An arginine on one of the target's loops meets both CDR2 and CDR3 of the starting nanobody. It is an unusually versatile residue, with a charged tip, a long stem to pack against and a backbone open to hydrogen bonds. The target is a CSD domain-containing protein from Thermoplasmata, and the sequence shown may be just one domain of it.

Target: MNDRLRELLNPVVGLCRDCEEELKDKMKCAMCGRDLYSYEGKVYECPICGNFYCSECWEKMEGHEIYKGVIKRWFEKRNYGFIKSKKFRKDVFIHADDADFIPEVGEKVEFEVEDTDRGPRARKIRKAK

Starting nanobody: EVQLVESGGGLVQPGGSLRLSCAASGFTFSDYIMAWFRQAPGKEREGVSGIRTYDGRTYYADSVKGRFTISSDNAKNTVYLQMNSLRPEDTAVYYCARMDYGGYLTDHDDAYDYWGKGTLVTVSS

A model of the two together, with the target as the first chain:
Amino acid sequence: MNDRLRELLNPVVGLCRDCEEELKDKMKCAMCGRDLYSYEGKVYECPICGNFYCSECWEKMEGHEIYKGVIKRWFEKRNYGFIKSKKFRKDVFIHADDADFIPEVGEKVEFEVEDTDRGPRARKIRKAK
Amino acid sequence: EVQLVESGGGLVQPGGSLRLSCAASGFTFSDYIMAWFRQAPGKEREGVSGIRTYDGRTYYADSVKGRFTISSDNAKNTVYLQMNSLRPEDTAVYYCARMDYGGYLTDHDDAYDYWGKGTLVTVSS
């Protein structure tokens, strides 16, 4: 079996130039519909269903671990602070826009974490029981 | 005792360069965010640049992007600010500061708990 035939048996890689142009139009995120051929982020393929996803949608499907912690510091005038959590060596940034309550020092919270350009930031913050 | 000692300030012509240093002691340097702030006469103190010493991630104020470079030498417990293409509006006292909260690079000075005495930079003909 020559290398050309081996490439054609892989539907993502090794197509002829004309076939690559046609495949370009068919590559869409199964979740959001975004054109994946022009997408500059990482593209994922589900090994079970064979669908393709953009990195943003892939992260949503994996679910987000929910963490627990306590609000350690709160700077009311600037609407931000920090959460202490056993799962993180450094305190996690919190902004009032991401909480469904008025944050106070000592409050037990549950939250998700997003890694941002500035570092890890808590999201979807709510009071814990 | 935590100490932060700035050096390298001085008088420089517009378009010139200076390199500021902040020698740190009294804590495990590689565990912290370090930052430079500045305060011009009659103005509020503002964030200039910050670095996470443990992974090298940085931020810059918009007014200094492309002209200033923050770096650290963890072996020497020292943070640097290379200031190029200096302008008269860069005239200020420059302060080194340490954060002991979190891993999020913020430019708000109330997140920083230790401060140096500052070093004066004057940009003038």

All structures and binding effects described here are computed predictions, not measurements. Residues are numbered sequentially along each chain, not by an antibody scheme.

That arginine is the target's R118. Nearby, its strands display the aromatic residues F75, Y80, F82 and F93, bordered by the basic R73, R78, R89 and K90. Each round edits the reference, meaning the best design so far.

## Round 1: Y59→Q

One would expect the Y59→Q variant to bind about as tightly as the reference. Glutamine packs against the target's R118 as the CDR2 tyrosine does, so this contact apparently does not require a ring. New contacts elsewhere, including a salt bridge from binder D100 to target R73, bring no clear benefit, and the reference stays.

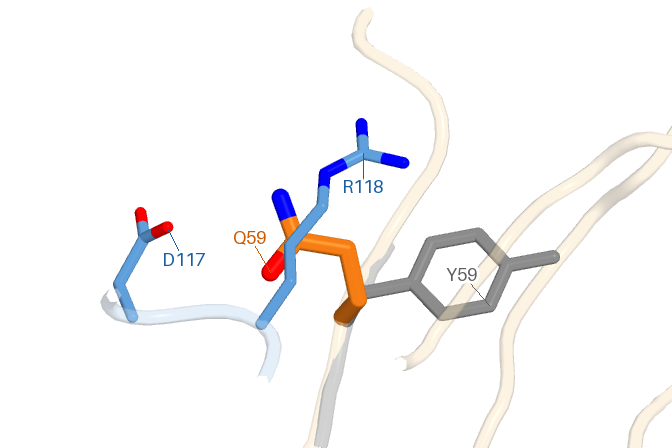
Y59→Q beside target D117 and R118, with the old side chain in gray, the new one in orange and target residues in blue. Dashes in these pictures mark polar contacts in a single prediction; the text follows the consensus of the predictions, so the two can differ.

## Round 2: R57→P and D110→N

What R57→P and D110→N do to predicted binding is weaken it. In the reference, CDR2's R57 forms a salt bridge with target D115 and a hydrogen bond to the T116 backbone. CDR3's D110 pairs with target R78, hydrogen-bonds to Y80 and packs against F75. The variant has no reliable pose, and either lost charge could be responsible.

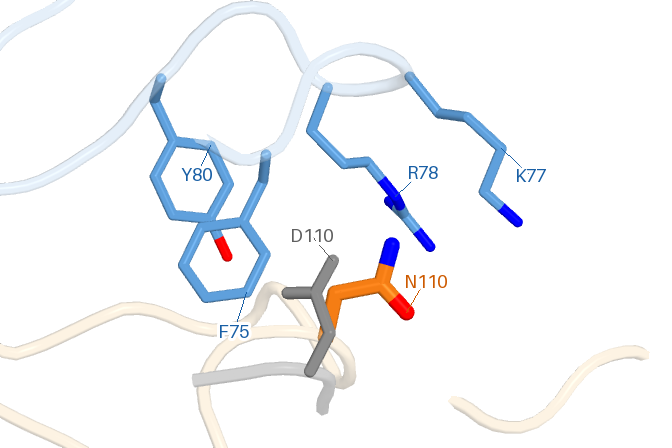
D110→N near target F75, K77, R78 and Y80.

## Round 3: Y104→T

My read on Y104→T is a probable loss in predicted affinity. This CDR3 tyrosine lies against the target's F93, R118, G119 and R121. Short, branched threonine probably cannot span that surface, although the variant's placement is too uncertain to show it.

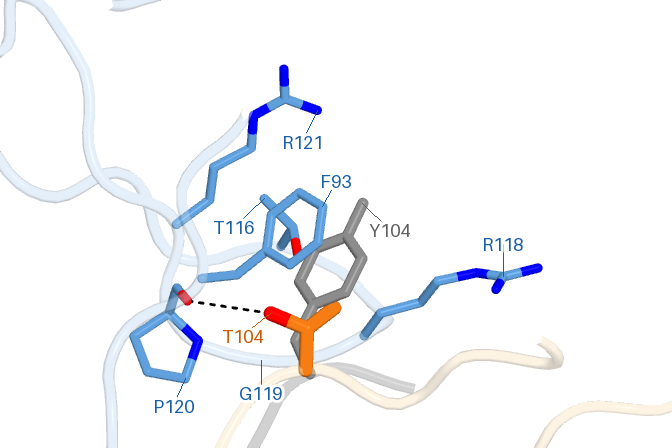
Y104→T amid target F93, T116 and R118 through R121.

## Round 4: H108→W

One would expect H108→W to make binding tighter. The CDR3 histidine hydrogen-bonds to target R78 and packs against R78 and Y80. Tryptophan gives up the hydrogen bond but keeps the packing and extends it to F93 and H95, suggesting that a broad ring suits this aromatic patch.

Nearby, binder A111 gains a backbone hydrogen bond to target Y80, while binder Y101 loses its hydrogen bond to R73. This variant becomes the reference.

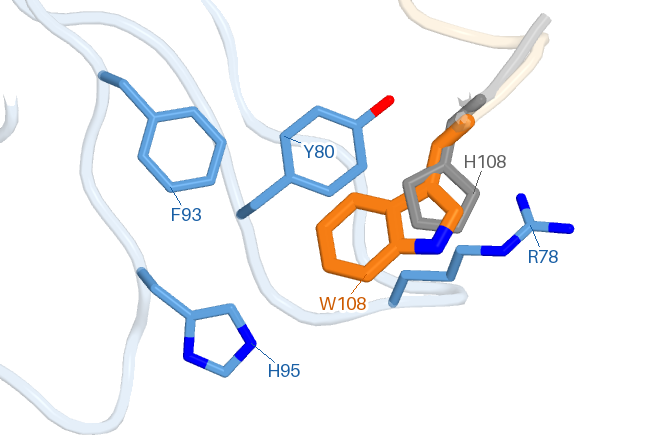
H108→W with target R78, Y80, F93 and H95.

## Round 5: I33→A

The predicted effect of I33→A is to weaken binding. Neither side chain at this CDR1 position touches the target consistently, and the only new contact joins binder Y101 to target D91. The contacts do not explain the loss, though isoleucine may help support the binding loops.

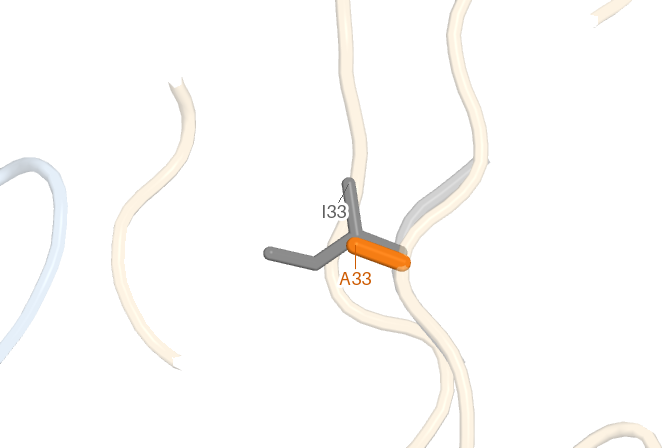
I33→A, with no target residue close enough to draw.

## Round 6: D31→G and Y59→A

I read D31→G with Y59→A as a large loss in predicted affinity. CDR1's D31 makes a backbone hydrogen bond to target K90, and binder Y59 rests on R118. Glycine may loosen the loop and alanine offers little packing surface, but the variant cannot be placed reliably and the two effects cannot be separated.

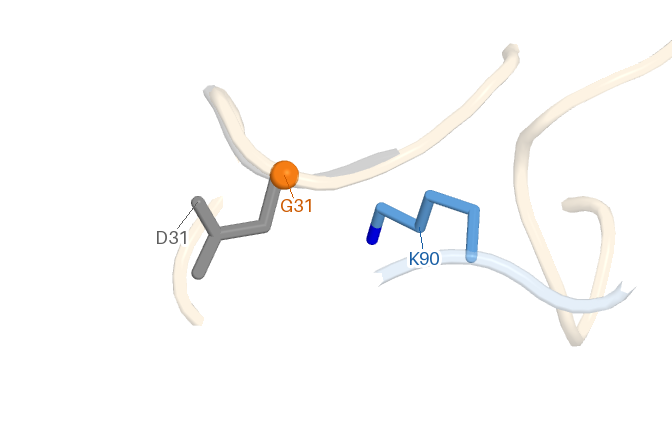
D31→G near target K90, with the variant laid onto the earlier design's pose.

## Round 7: D31→Y and Y104→L

The variant with D31→Y and Y104→L is expected to bind far more weakly than the reference. One edit removes an acid near the target's K90, and the other removes the ring that covers target F93 and the R118 loop. No trustworthy pose emerges, and this round alone cannot apportion the loss.

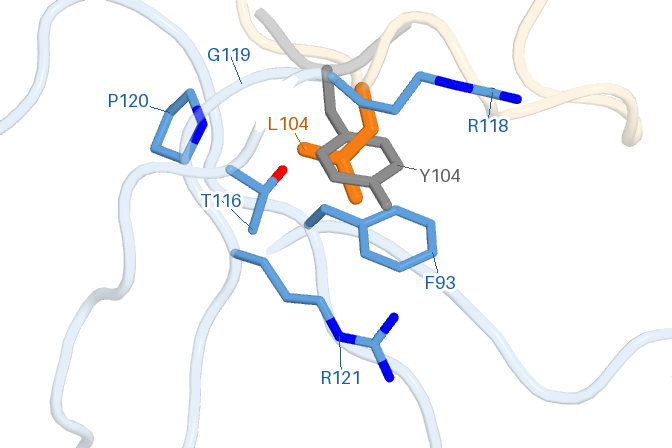
Y104→L near target F93, T116 and R118 through R121, with the variant laid onto the earlier design's pose.

## Round 8: A111→F

What A111→F does to modelled binding is weaken it sharply. This CDR3 alanine sits against the target's Y80 and F82, close enough for its backbone to hydrogen-bond to Y80. The variant finds no convincing pose, plausibly because a phenyl ring does not fit. Aromatic neighbors do not guarantee room for another ring.

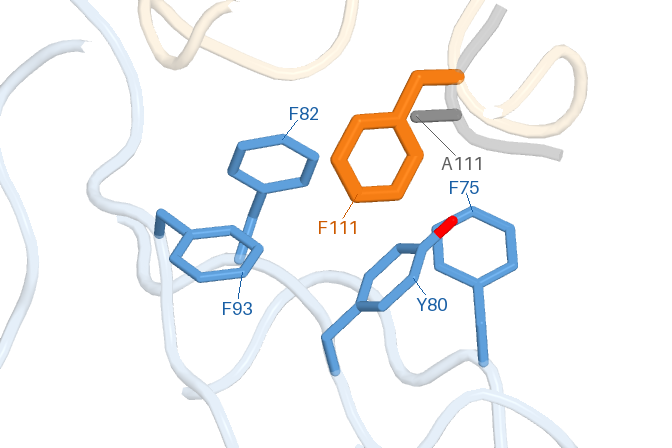
A111→F among target F75, Y80, F82 and F93.

## Round 9: Y104→W

My read on Y104→W is that predicted affinity falls. Tryptophan keeps the tyrosine's partners and also reaches target F82 and P120, so the contacts alone do not account for the result. With threonine also faring worse, the site may favor tyrosine's particular shape or hydroxyl over sheer size.

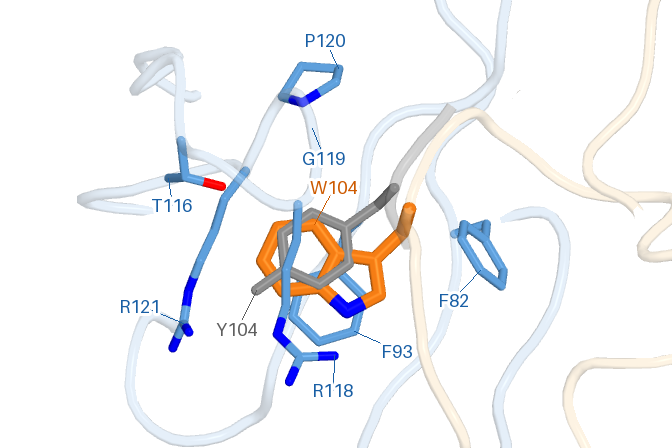
Y104→W against target F82, F93, T116 and R118 through R121.

## Round 10: D109→S

One would expect the D109→S variant to bind more weakly than the reference. The CDR3 aspartate forms a salt bridge with target R78, whereas the shorter, neutral serine makes no lasting contact. As this edit comes alone, it is good evidence that the charge pair contributes.

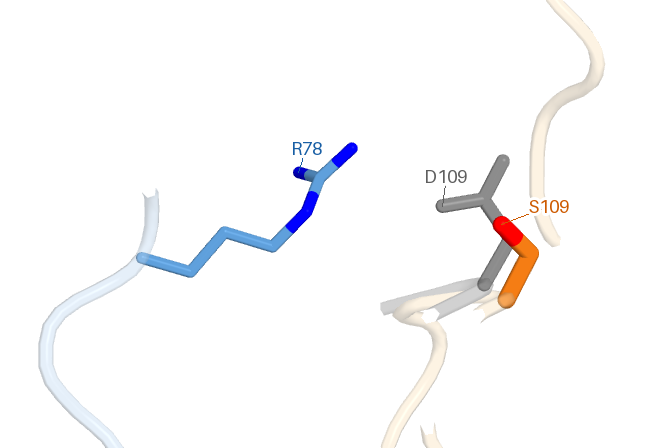
D109→S beside target R78.

## Round 11: R52→Q and Y59→F

Together, R52→Q and Y59→F greatly weaken predicted binding. In CDR2, R52 only grazes target R118, G119 and P120, while Y59 packs against R118. Losing a marginal contact and a hydroxyl looks mild, yet the variant has no dependable pose. The contacts offer little explanation, and neither edit can be singled out.

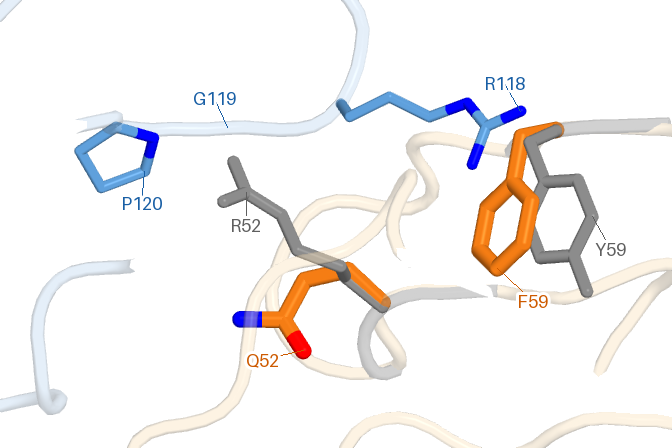
R52→Q and Y59→F near target R118, G119 and P120, with the variant laid onto the earlier design's pose.

## Round 12: G102→S and D110→S

I read G102→S with D110→S as a steep drop in predicted affinity. CDR3's G102 brushes target F82, K90 and D91, where a side chain might crowd the interface or alter the loop. Serine at binder position 110 removes the charge facing R78 and may fall short of F75 and Y80. Both explanations are tentative, since the pose is unresolved.

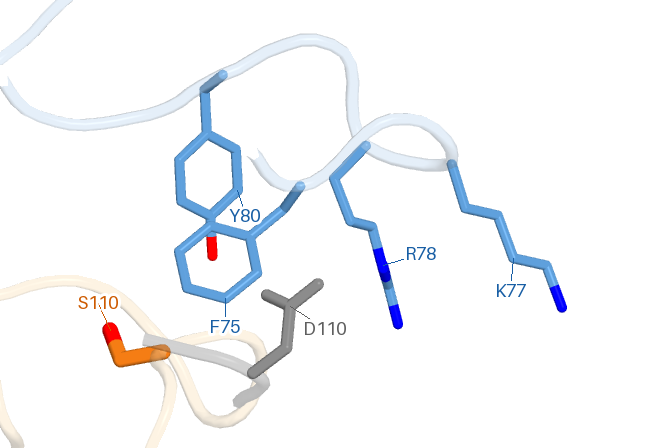
D110→S near target F75, K77, R78 and Y80.

## Round 13: Y59→W and D107→P

One would expect the variant with Y59→W and D107→P to bind far more tightly than the reference. Tryptophan packs against target R118 as tyrosine does, and position 107 in CDR3 only skims R118 before and after. The larger ring may cover the arginine better, and proline may stiffen the loop, but neither edit is tested alone.

Elsewhere, the binder's framework residue E44 gains salt bridges to target K77 and R78, and binder T106 now packs against Y80. Binder D110 loses its salt bridge to R78, and L105 loses one backbone hydrogen bond to R118. Both edits join the reference.

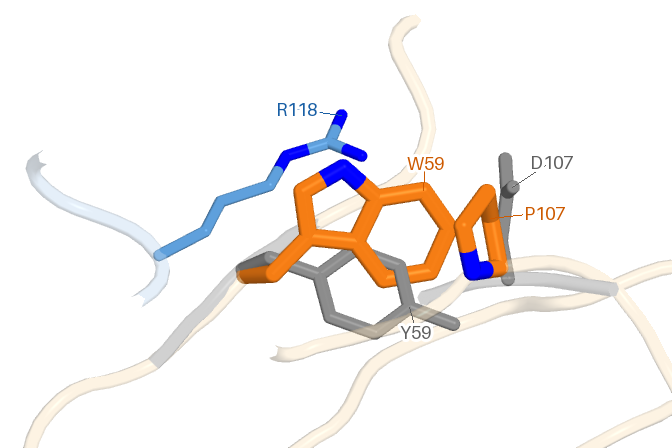
Y59→W and D107→P beside target R118, with the old binder laid onto the new pose.

## Round 14: T28→F and G102→Y

What T28→F and G102→Y do to computed binding is weaken it. CDR1's T28 rests on L8 in a target helix, a contact that phenylalanine fails to hold. Tyrosine at 102 goes beyond glycine's light touch, hydrogen-bonding to target R73 and packing against F82 and D91. However, binder A111 loses its backbone hydrogen bond to Y80, so the gains may come at a cost to CDR3's fit. Either edit could cause the decline.

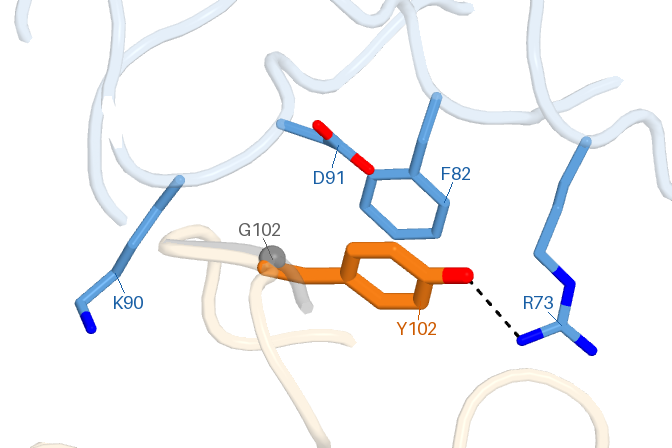
G102→Y with target R73, F82, K90 and D91.

## Round 15: Y104→L

My read on Y104→L alone is a loss in predicted affinity. Leucine touches the same target residues as tyrosine, F93, R118, G119 and R121, while binder E44 loses its salt bridge to R78. A flat ring probably fits these aromatic and arginine surfaces better than a branched chain does. The reference stays.

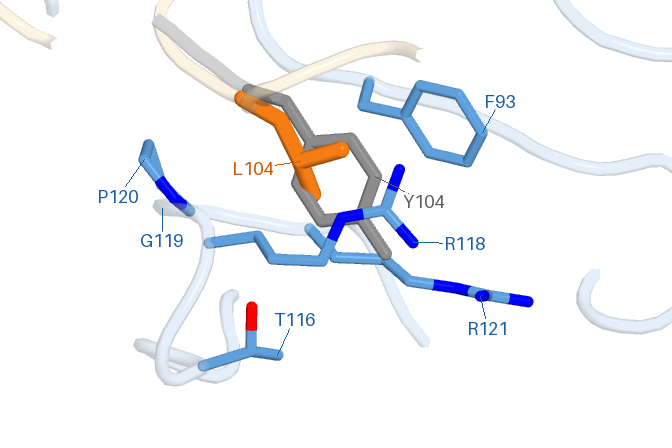
Y104→L amid target F93, T116 and R118 through R121.

## What the target favors

The best design is the reference from round 13, carrying Y59→W, D107→P and H108→W. It has a confidently modelled interface and is predicted to bind far better than the starting nanobody.

Final nanobody: EVQLVESGGGLVQPGGSLRLSCAASGFTFSDYIMAWFRQAPGKEREGVSGIRTYDGRTWYADSVKGRFTISSDNAKNTVYLQMNSLRPEDTAVYYCARMDYGGYLTPWDDAYDYWGKGTLVTVSS

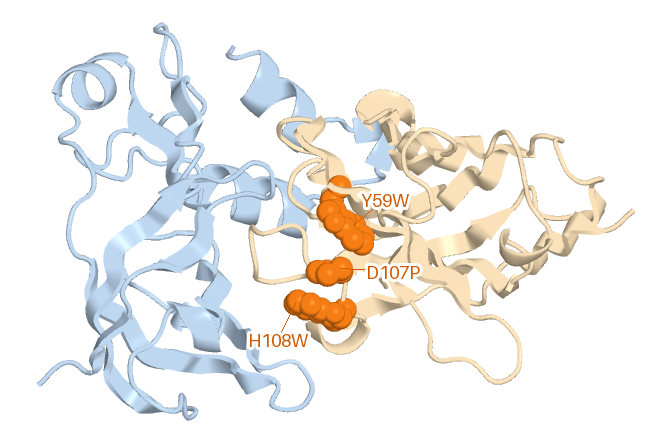
The final complex, with the target in pale blue, the binder in pale orange and side chains that differ from the start as orange spheres.

The predictions favor a CDR3 that covers the target's aromatic strands with well-fitted side chains. That means tryptophan at 108 against R78, Y80 and F93, tyrosine at 104 between F93 and the R118 loop, and a small alanine at 111 against Y80 and F82. Around target R118, they favor the binder's W59 and P107 as a pair, with L105 bonding backbone to backbone.

Complementary charges line the edges. Binder D31 pairs with target R89 and K90, E44 with K77 and R78, D113 with R73, and R57 with D115. The predictions also support keeping the binder's acids at 109 and 110, though only D109 is tested alone, and its salt bridge is absent from the final model.

They argue against bulk at binder position 111, trimming I33, and replacing Y104 with threonine, leucine or tryptophan. Edits to the binder's T28, D31, R52, R57 and G102 fare badly only in pairs, so those warnings are less certain.